Substitutions in a nanobody directed at a Corynebacterium DUF3887 protein

The target was a DUF3887 domain-containing protein from Corynebacterium.

Target sequence: MTATKTTHIAELGEKFLRHIINGEEAETVSMISPKLRKALPWSTIYSVWEDVLTETGAFESFDDTQVTSLGGTRTKEPTSQKLLSKILGTSLVITTLKHEAGEWMARVAFDRHENVIGLLILPVDATEFPF

Starting nanobody, numbered sequentially along the chain: QVQLVESGGGLVQAGDSLRLACAASGITFSSAAMGWFRQAPGKEREYIARINPKGDITYYADSVKGRYTISRDNAKNTAYLQMNSLKPEDTANYYCAAFTYEYEPNFFRTKKYWGQGTQVTVSS

Predicted starting complex, target first:
């Protein structure tokens, strides 16, 4: 039961990232919560992804994909974390993106309806992030 | 205003060493990843080396692995590229880059900044 739900959410997180990796605009946007689409338009996502490719080269694989609750993460940023921890039923997918010349930590937040409500692509050693 | 200023390029002979420096201003340097790229005439820009903000994770292109060392001094806001055993094929304009990170409520984005480049010429 819990393992099946966890596996499903992990697969959605990797699916979302795979759509970005493959440049699949419509598929990416369809997974994003309607409320977030103006704040996280495809042009922003694509620009972020292009910068990742510039810094570290081509994507190779995911590694160590994990699922947790958004409010139960190690990252307890006072303003952002406290606000986000009030969102009931949220999930956070955390995975490593392995690239030719570096690694990134990707964090994909989902609401209780399985729509994306947050995306972070950070250096693996980042110490400051909102979720 | 973000500025990256490279220095240390020049004309050297094959087998020589050079040390490039990239002095950064206008960013929180200790939170930025730093990279070195090069571009030879008629070739595409080549990724050479990257160092994370803390300085404990580095990456190198195969063409320079074992000969080049990237480092950083966060107290001086400066990244370095030590280039040993230089070869004529290392001749290029060398650019440093800084990668900074901005926090938004629902996403995180990266920004990149480039230096103007410093020429390294290796004669045989």
């Amino acid at each position: 039961m819990t393992a099946t739900k966890t596996t499903h959410i992990a697969e959605l997180g990797e699916k979302f990232l795979r759509h970005i990796i493959n440049g699949e605009e419509a598929e990416t946007v369809s997974m994003i919560s309607p409320k977030l689409r103006k704040a996280l338009p495809w042009s922003t996502i694509y620009s972020v992804w292009e910068d990742v490719l510039t810094e570290t080269g081509a994507f190779e694989s995911f590694d160590d994909t994990q699922v947790t609750s958004l409010g139960g993460t190690r990252t307890k940023e006072p303003t952002s974390q406290k606000l986000l921890s009030k969102i009931l039923g949220t999930s956070l997918v955390i995975t490593t993106l392995k690239h030719e010349a570096g690694e990134w930590m990707a964090r994909v937040a989902f609401d209780r309806h399985e729509n994306v409500i947050g995306l972070l692509i950070l250096p693996v050693d980042a110490t400051e992030f909102p979720f | 205003q973000v500025q990256l200023v490279e220095s240390g390029g020049g004309l050297v002979q094959a087998g020589d060493s050079l040390r490039l420096a990239c002095a950064a201003s206008g960013i929180t340097f200790s939170s930025a990843a730093m990279g070195w790229f090069r571009q030879a005439p008629g070739k595409e820009r080549e990724y050479i080396a990257r160092i994370n903000p803390k300085g404990d994770i580095t990456y190198y292109a195969d063409s320079v692995k074992g000969r080049y060392t990237i480092s950083r001094d966060n107290a001086k806001n400066t990244a370095y590229l030590q280039m040993n055993s230089l070869k004529p094929e290392d001749t290029a304009n060398y650019y440093c880059a800084a990668f900074t990170y901005e926090y938004e409520p629902n996403f995180f984005r990266t920004k990149k900044y480039w230096g103007q480049g410093t020429q390294v010429t290796v004669s045989s």

All structures and effects on binding described here came from computational prediction, and none was measured.

1. The binder was altered by Y59N, and its predicted grip on the target was thereby loosened. In CDR2, Tyr59 had rested against target Ala101 and Gly102, whereas the asparagine variant could not be placed reliably. A short polar side chain probably could not cover this flat patch as the ring had. The starting design was retained.

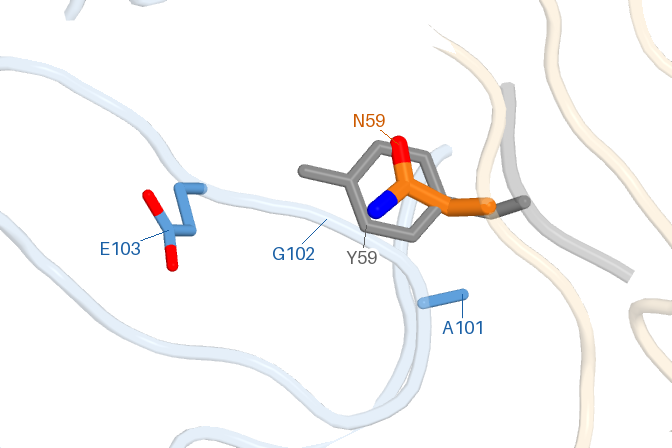
Y59N near target Ala101, Gly102 and Glu103, with the old side chain in gray, the new one in orange and target residues in blue. Here and below, any dashes link polar atoms that lie close in one sampled model; some don't hold up in repeat predictions, and the text doesn't count them.

2. For F107Y+F108I, the model expected binding to rise. In CDR3, Tyr107 kept the phenylalanine's contacts with target Leu40 and Thr44 and also reached Val48. Ile108 touched only Leu122 of the target strand Leu120 to Leu122, along which Phe108 had lain. Binder Tyr59 traded target Gly102 for Glu100. The wider reach at 107 may have outweighed the loss at 108, although the two effects could not be separated. Both substitutions were carried forward.

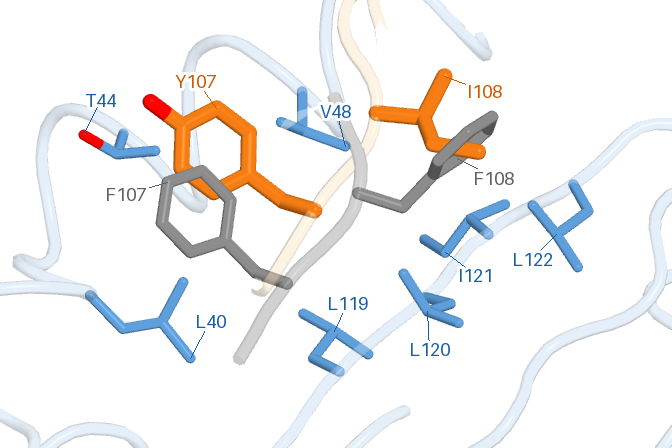
F107Y+F108I with target Leu40, Thr44, Val48 and Leu119 to Leu122.

3. Predicted engagement of the target by the F99L variant waned sharply. Phe99, in CDR3, had lain against target Glu55, and with leucine the model found no dependable arrangement of the complex. The broad aromatic face probably supported the glutamate's side chain in a way that a smaller, branched residue could not. Phe99 was kept.

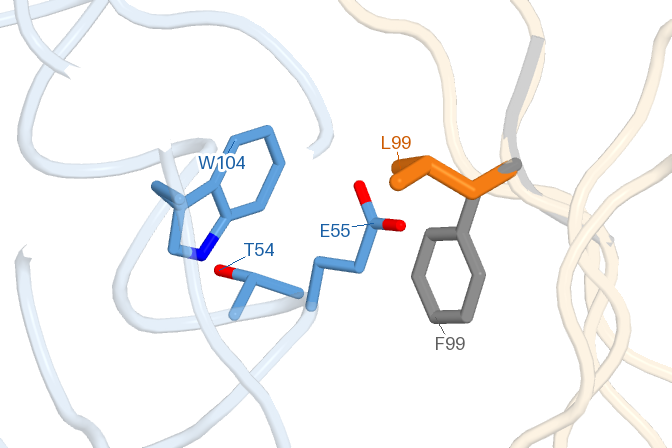
F99L, laid onto the earlier design's pose, with target Thr54, Glu55 and Trp104.

4. Against the best design so far, the E104Y+N106L variant won on predicted affinity. Binder position 104 only grazed target Pro130, before and after. Asn106 had loosely brushed a largely nonpolar patch including target Leu36, Ala39 and Leu119, whereas Leu106 formed a backbone-to-backbone hydrogen bond with Leu119, as the starting design had. Binder Arg109 exchanged a hydrogen bond to target Ser47 for close contact with Ser47 and Val48. Leucine may have seated the loop better in these surroundings, but its contribution was not isolated. Both substitutions were adopted.

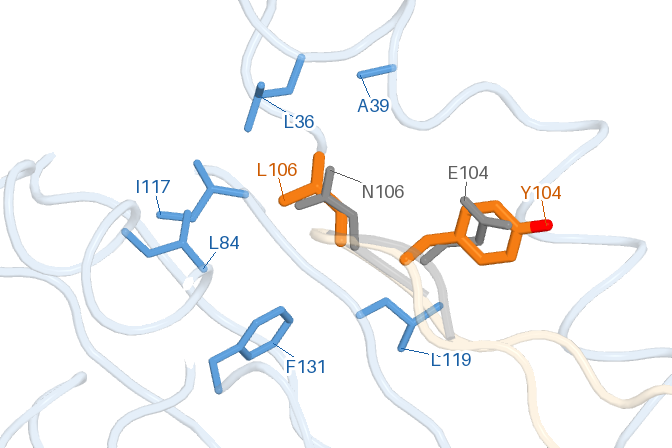
E104Y+N106L with target Leu36, Ala39, Leu84, Ile117, Leu119 and Phe131.

5. With N52F+R109G, predicted binding suffered severely. In CDR2, Asn52 had hydrogen-bonded to target Asp125, while Arg109 in CDR3 had formed a salt bridge with target Asp51 and leaned on Ser47 and Val48. No trustworthy binding geometry emerged for the variant. Each substitution removed the partner of an acidic group, and glycine may also have made the loop more flexible, so either could have been responsible. Neither was retained.

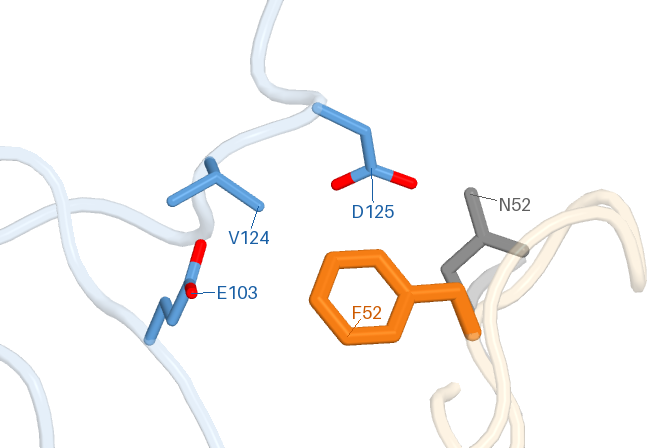
N52F with target Glu103, Val124 and Asp125.

6. The binder was altered by K112P, which tightened its modelled grip. Lys112, late in CDR3, had formed a salt bridge with target Asp51 and touched Thr54; proline preserved only the latter contact. Binder Phe99 gained contact with Thr54, while Tyr107 lost target Leu40. The salt bridge was evidently dispensable, and the contacts alone did not explain the gain, though proline may have stiffened the loop in a useful shape. Pro112 was carried forward.

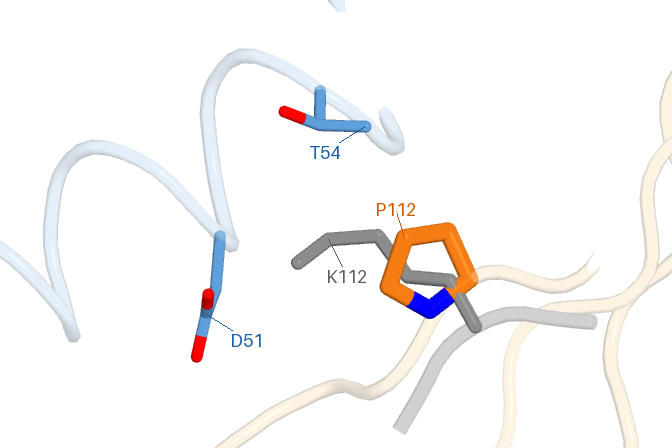
K112P with target Asp51 and Thr54.

7. For T110H, the model expected binding to rise. Thr110, in CDR3, had engaged only target Asp51, through contact and a backbone hydrogen bond. Histidine lay against target Asp51, Val52, Trp104 and Ile121 and hydrogen-bonded to the Ile121 backbone. Its flat, polar ring appeared to fill a space between helix and strand that threonine had left open. Nearby, binder Leu106, Tyr107 and Pro112 gained contacts with target Leu36, Leu40 and Asp51 respectively, while Tyr107 and Arg109 withdrew from Val48, and Arg109 from Ser47. His110 was adopted.

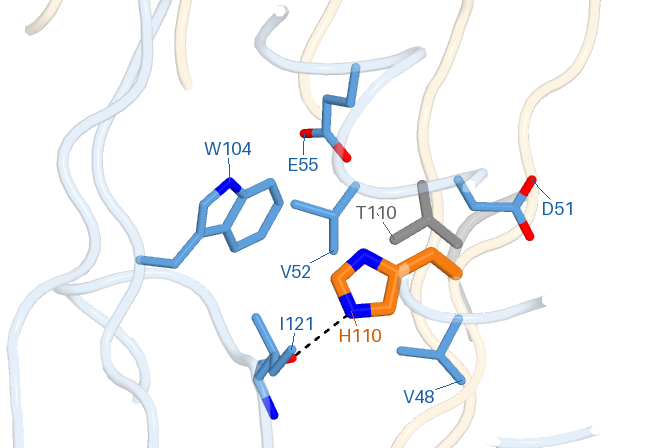
T110H with target Val48, Asp51, Val52, Glu55, Trp104 and Ile121.

8. Modelled engagement of the target by the F99I+P105A variant waned greatly. Ile99 still touched target Glu55 but, unlike Phe99, missed Thr54. Binder Arg50 and Tyr101 lost their close fit against Glu55, and Tyr101 its hydrogen bond as well. Position 105 of CDR3 was peripheral with either residue, although removing proline could have relaxed the loop. The disruption around Glu55 pointed to the missing ring at 99, in keeping with trial 3, without proving it. The variant was discarded.

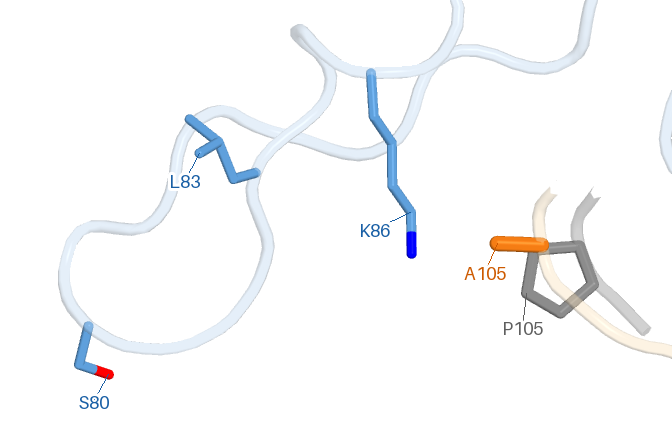
P105A with target Ser80, Leu83 and Lys86.

9. Against the best design so far, the Y101F+I108Y variant lost heavily on predicted affinity. Binder Tyr101, in CDR3, had hydrogen-bonded to target Glu55 and nestled against Glu55, Trp104 and Pro123. Phenylalanine, lacking the hydroxyl, retained only Pro123. Tyr108 kept the contacts that Ile108 then had with target Leu120 and Leu122, and added Pro130 and a hydrogen bond to the Glu128 backbone. These additions did not rescue the variant, which suggested that the bond to Glu55 mattered more, or that tyrosine carried its own cost at 108. Neither substitution was kept.

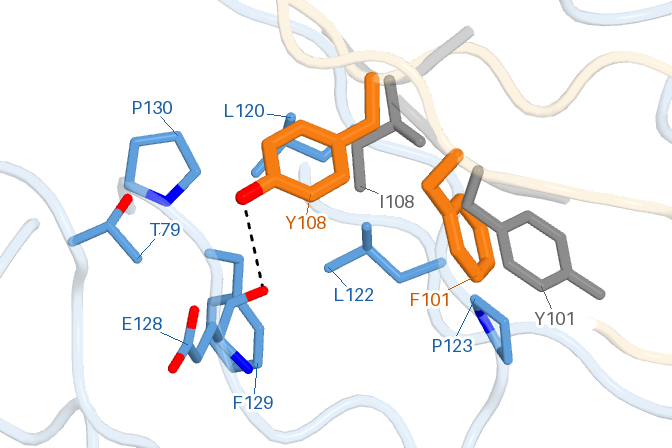
Y101F+I108Y with target Thr79, Leu120, Leu122, Pro123 and Glu128 to Pro130.

10. With Y107L+I108Y, computed binding suffered markedly. Leu107 met target Leu40 and Thr44 as tyrosine had, Tyr108 met Leu120 and Leu122 as isoleucine had, and binder Tyr103 gained target Pro130. The contacts therefore did not account for the decline. Leucine may have covered the helical surface less fully, or the larger residue at 108 may have fitted the strand poorly. Tyr107 and Ile108 remained.

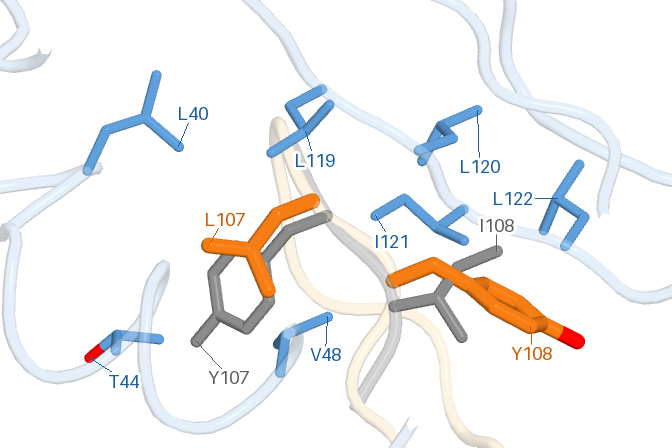
Y107L+I108Y with target Leu40, Thr44, Val48 and Leu119 to Leu122.

11. The binder was altered by I57K+Y103A, and its predicted grip was thereby tightened. In CDR2, Ile57 had made no consistent contact, and Lys57 merely skimmed target Val124. In CDR3, Ala103 gave up the tyrosine's contact with target Phe129 and only brushed Pro130. Binder Arg50 gained a hydrogen bond to the backbone of target Ala101, while His110 lost Val52. The benefit may have been indirect, from a small resettling of the binder or from added positive charge near an acidic surface. Both substitutions were carried forward.

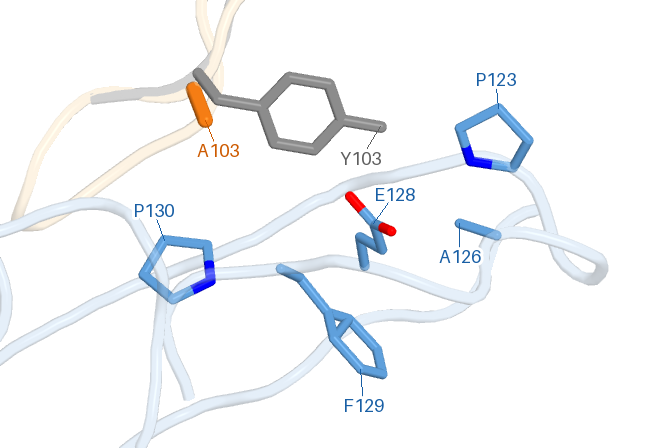
Y103A with target Pro123, Ala126, Glu128, Phe129 and Pro130.

12. For H110K, the model expected binding to fall steeply. His110 had fitted against target Asp51, Trp104 and Ile121, with a hydrogen bond to the Ile121 backbone, and the lysine variant could not be positioned with any certainty. Although a positive charge might seem suited to Asp51, the site apparently preferred a compact ring to a long, flexible, charged chain. His110 was retained.

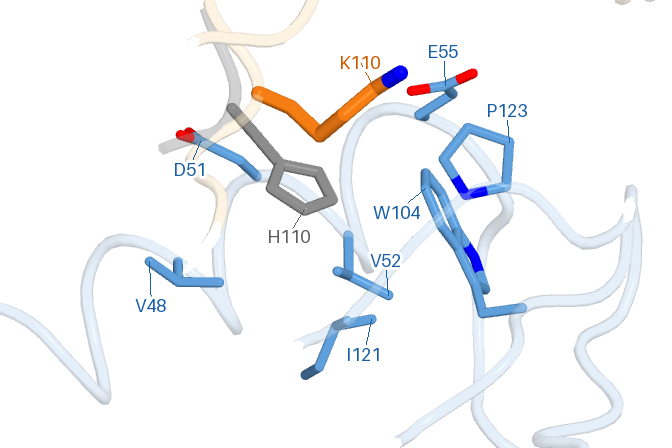
H110K with target Val48, Asp51, Val52, Glu55, Trp104, Ile121 and Pro123.

13. Predicted engagement of the target by the F99L variant, now made on the best design so far, waned sharply again. Phe99 had covered target Thr54 and Glu55, whereas leucine scarcely reached Glu55. Binder Arg50 lost its salt bridge and close contact with Glu55, and framework Tyr47 lost its hydrogen bond to that residue's backbone. A new hydrogen bond from binder His110 to Glu55 did not compensate. The phenylalanine thus seemed to organize a whole polar network, and it was kept.

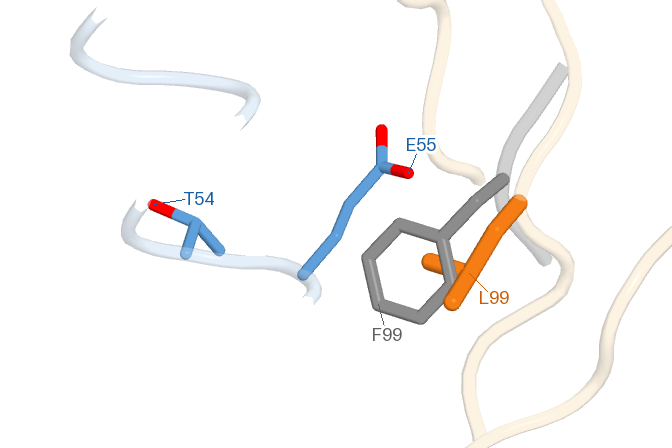
F99L with target Thr54 and Glu55.

14. Against the best design so far, the L106Q+Y107L variant lost by a wide margin on predicted affinity. Gln106 preserved the backbone hydrogen bond with target Leu119 but exchanged Leu36 and Ala39 for Leu40, while Leu107 still touched Leu40 and Thr44. Farther away, binder Tyr47 lost its hold on target Glu55 and Thr56. Binder Tyr59 regained target Gly102 and Asn52 bonded to target Asp125, but binder Asp56 also approached that like charge. A polar residue on a nonpolar patch, or the lost ring at 107, may have shifted the whole binder. The variant was discarded.

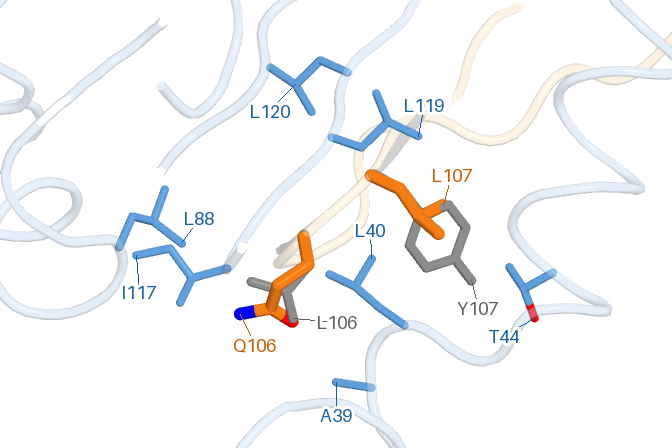
L106Q+Y107L with target Ala39, Leu40, Thr44, Leu88, Ile117, Leu119 and Leu120.

15. With K54G+Y101F, predicted binding suffered. Lys54, in CDR2, had only grazed target Asp125, and glycine made no lasting contact. Binder Phe101 again kept only target Pro123, losing Trp104 and the hydrogen bond and contact with Glu55, while His110 regained Val52. The same losses in trial 9 made the missing hydroxyl the likelier cause, although Y101F was never tested alone. Neither substitution was adopted.

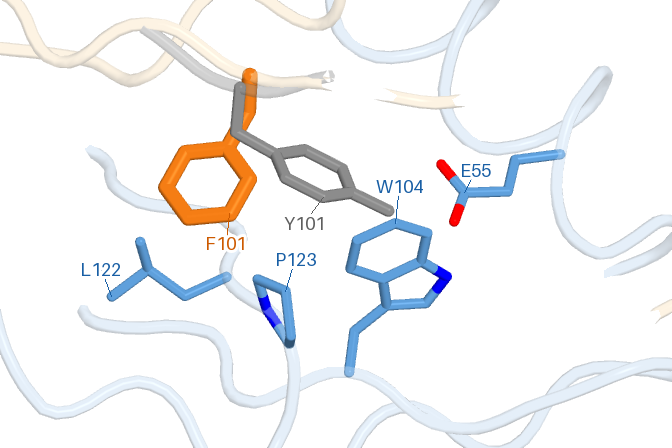
Y101F with target Glu55, Trp104, Leu122 and Pro123.

The best design overall was that of trial 11, carrying I57K+Y103A+E104Y+N106L+F107Y+I108 in place of Phe108, together with T110H+K112P. It was predicted to bind far better than the starting nanobody, with a confidently modelled interface.

Final sequence: QVQLVESGGGLVQAGDSLRLACAASGITFSSAAMGWFRQAPGKEREYIARINPKGDKTYYADSVKGRYTISRDNAKNTAYLQMNSLKPEDTANYYCAAFTYEAYPLYIRHKPYWGQGTQVTVSS

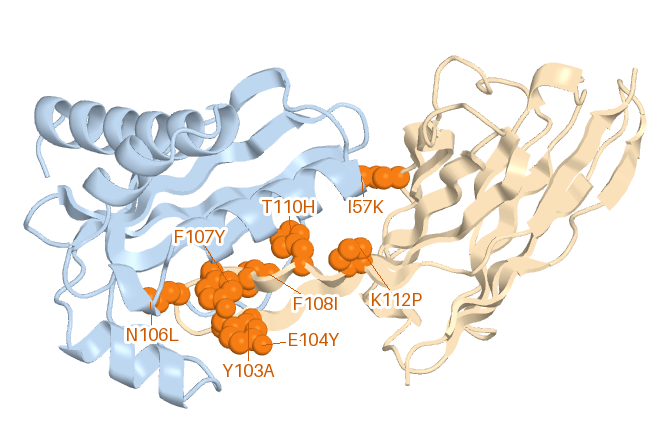
The final complex, with the target in pale blue, the binder in pale orange and side chains differing from the start as orange spheres.

Taken together, the predictions favored a binder that enclosed target Glu55, with a salt bridge from Arg50, hydrogen bonds from Tyr47 and Tyr101, and the ring of Phe99 alongside. They also favored histidine at binder position 110, between target Asp51, Trp104 and Ile121, and tyrosine at 59, over target Ala101. On the adjoining nonpolar surface, the preferred combination was Leu106 against target Leu36 and Ala39, with its backbone bonded to Leu119, Tyr107 against Leu40 and Thr44, and Ile108 against Leu120 and Leu122, though these choices were only tested in pairs. Proline served better than lysine at binder position 112, and a large side chain at 103 was unnecessary.

The predictions disfavored aliphatic replacements for Phe99, asparagine at 59 and lysine at 110. With less certainty, because each came with another substitution, they argued against removing the Tyr101 hydroxyl, against glutamine at 106, leucine at 107 or tyrosine at 108, and against replacing Asn52 and Arg109 together. Extra contacts at the edge of the site did not make up for a disturbed network around target Glu55.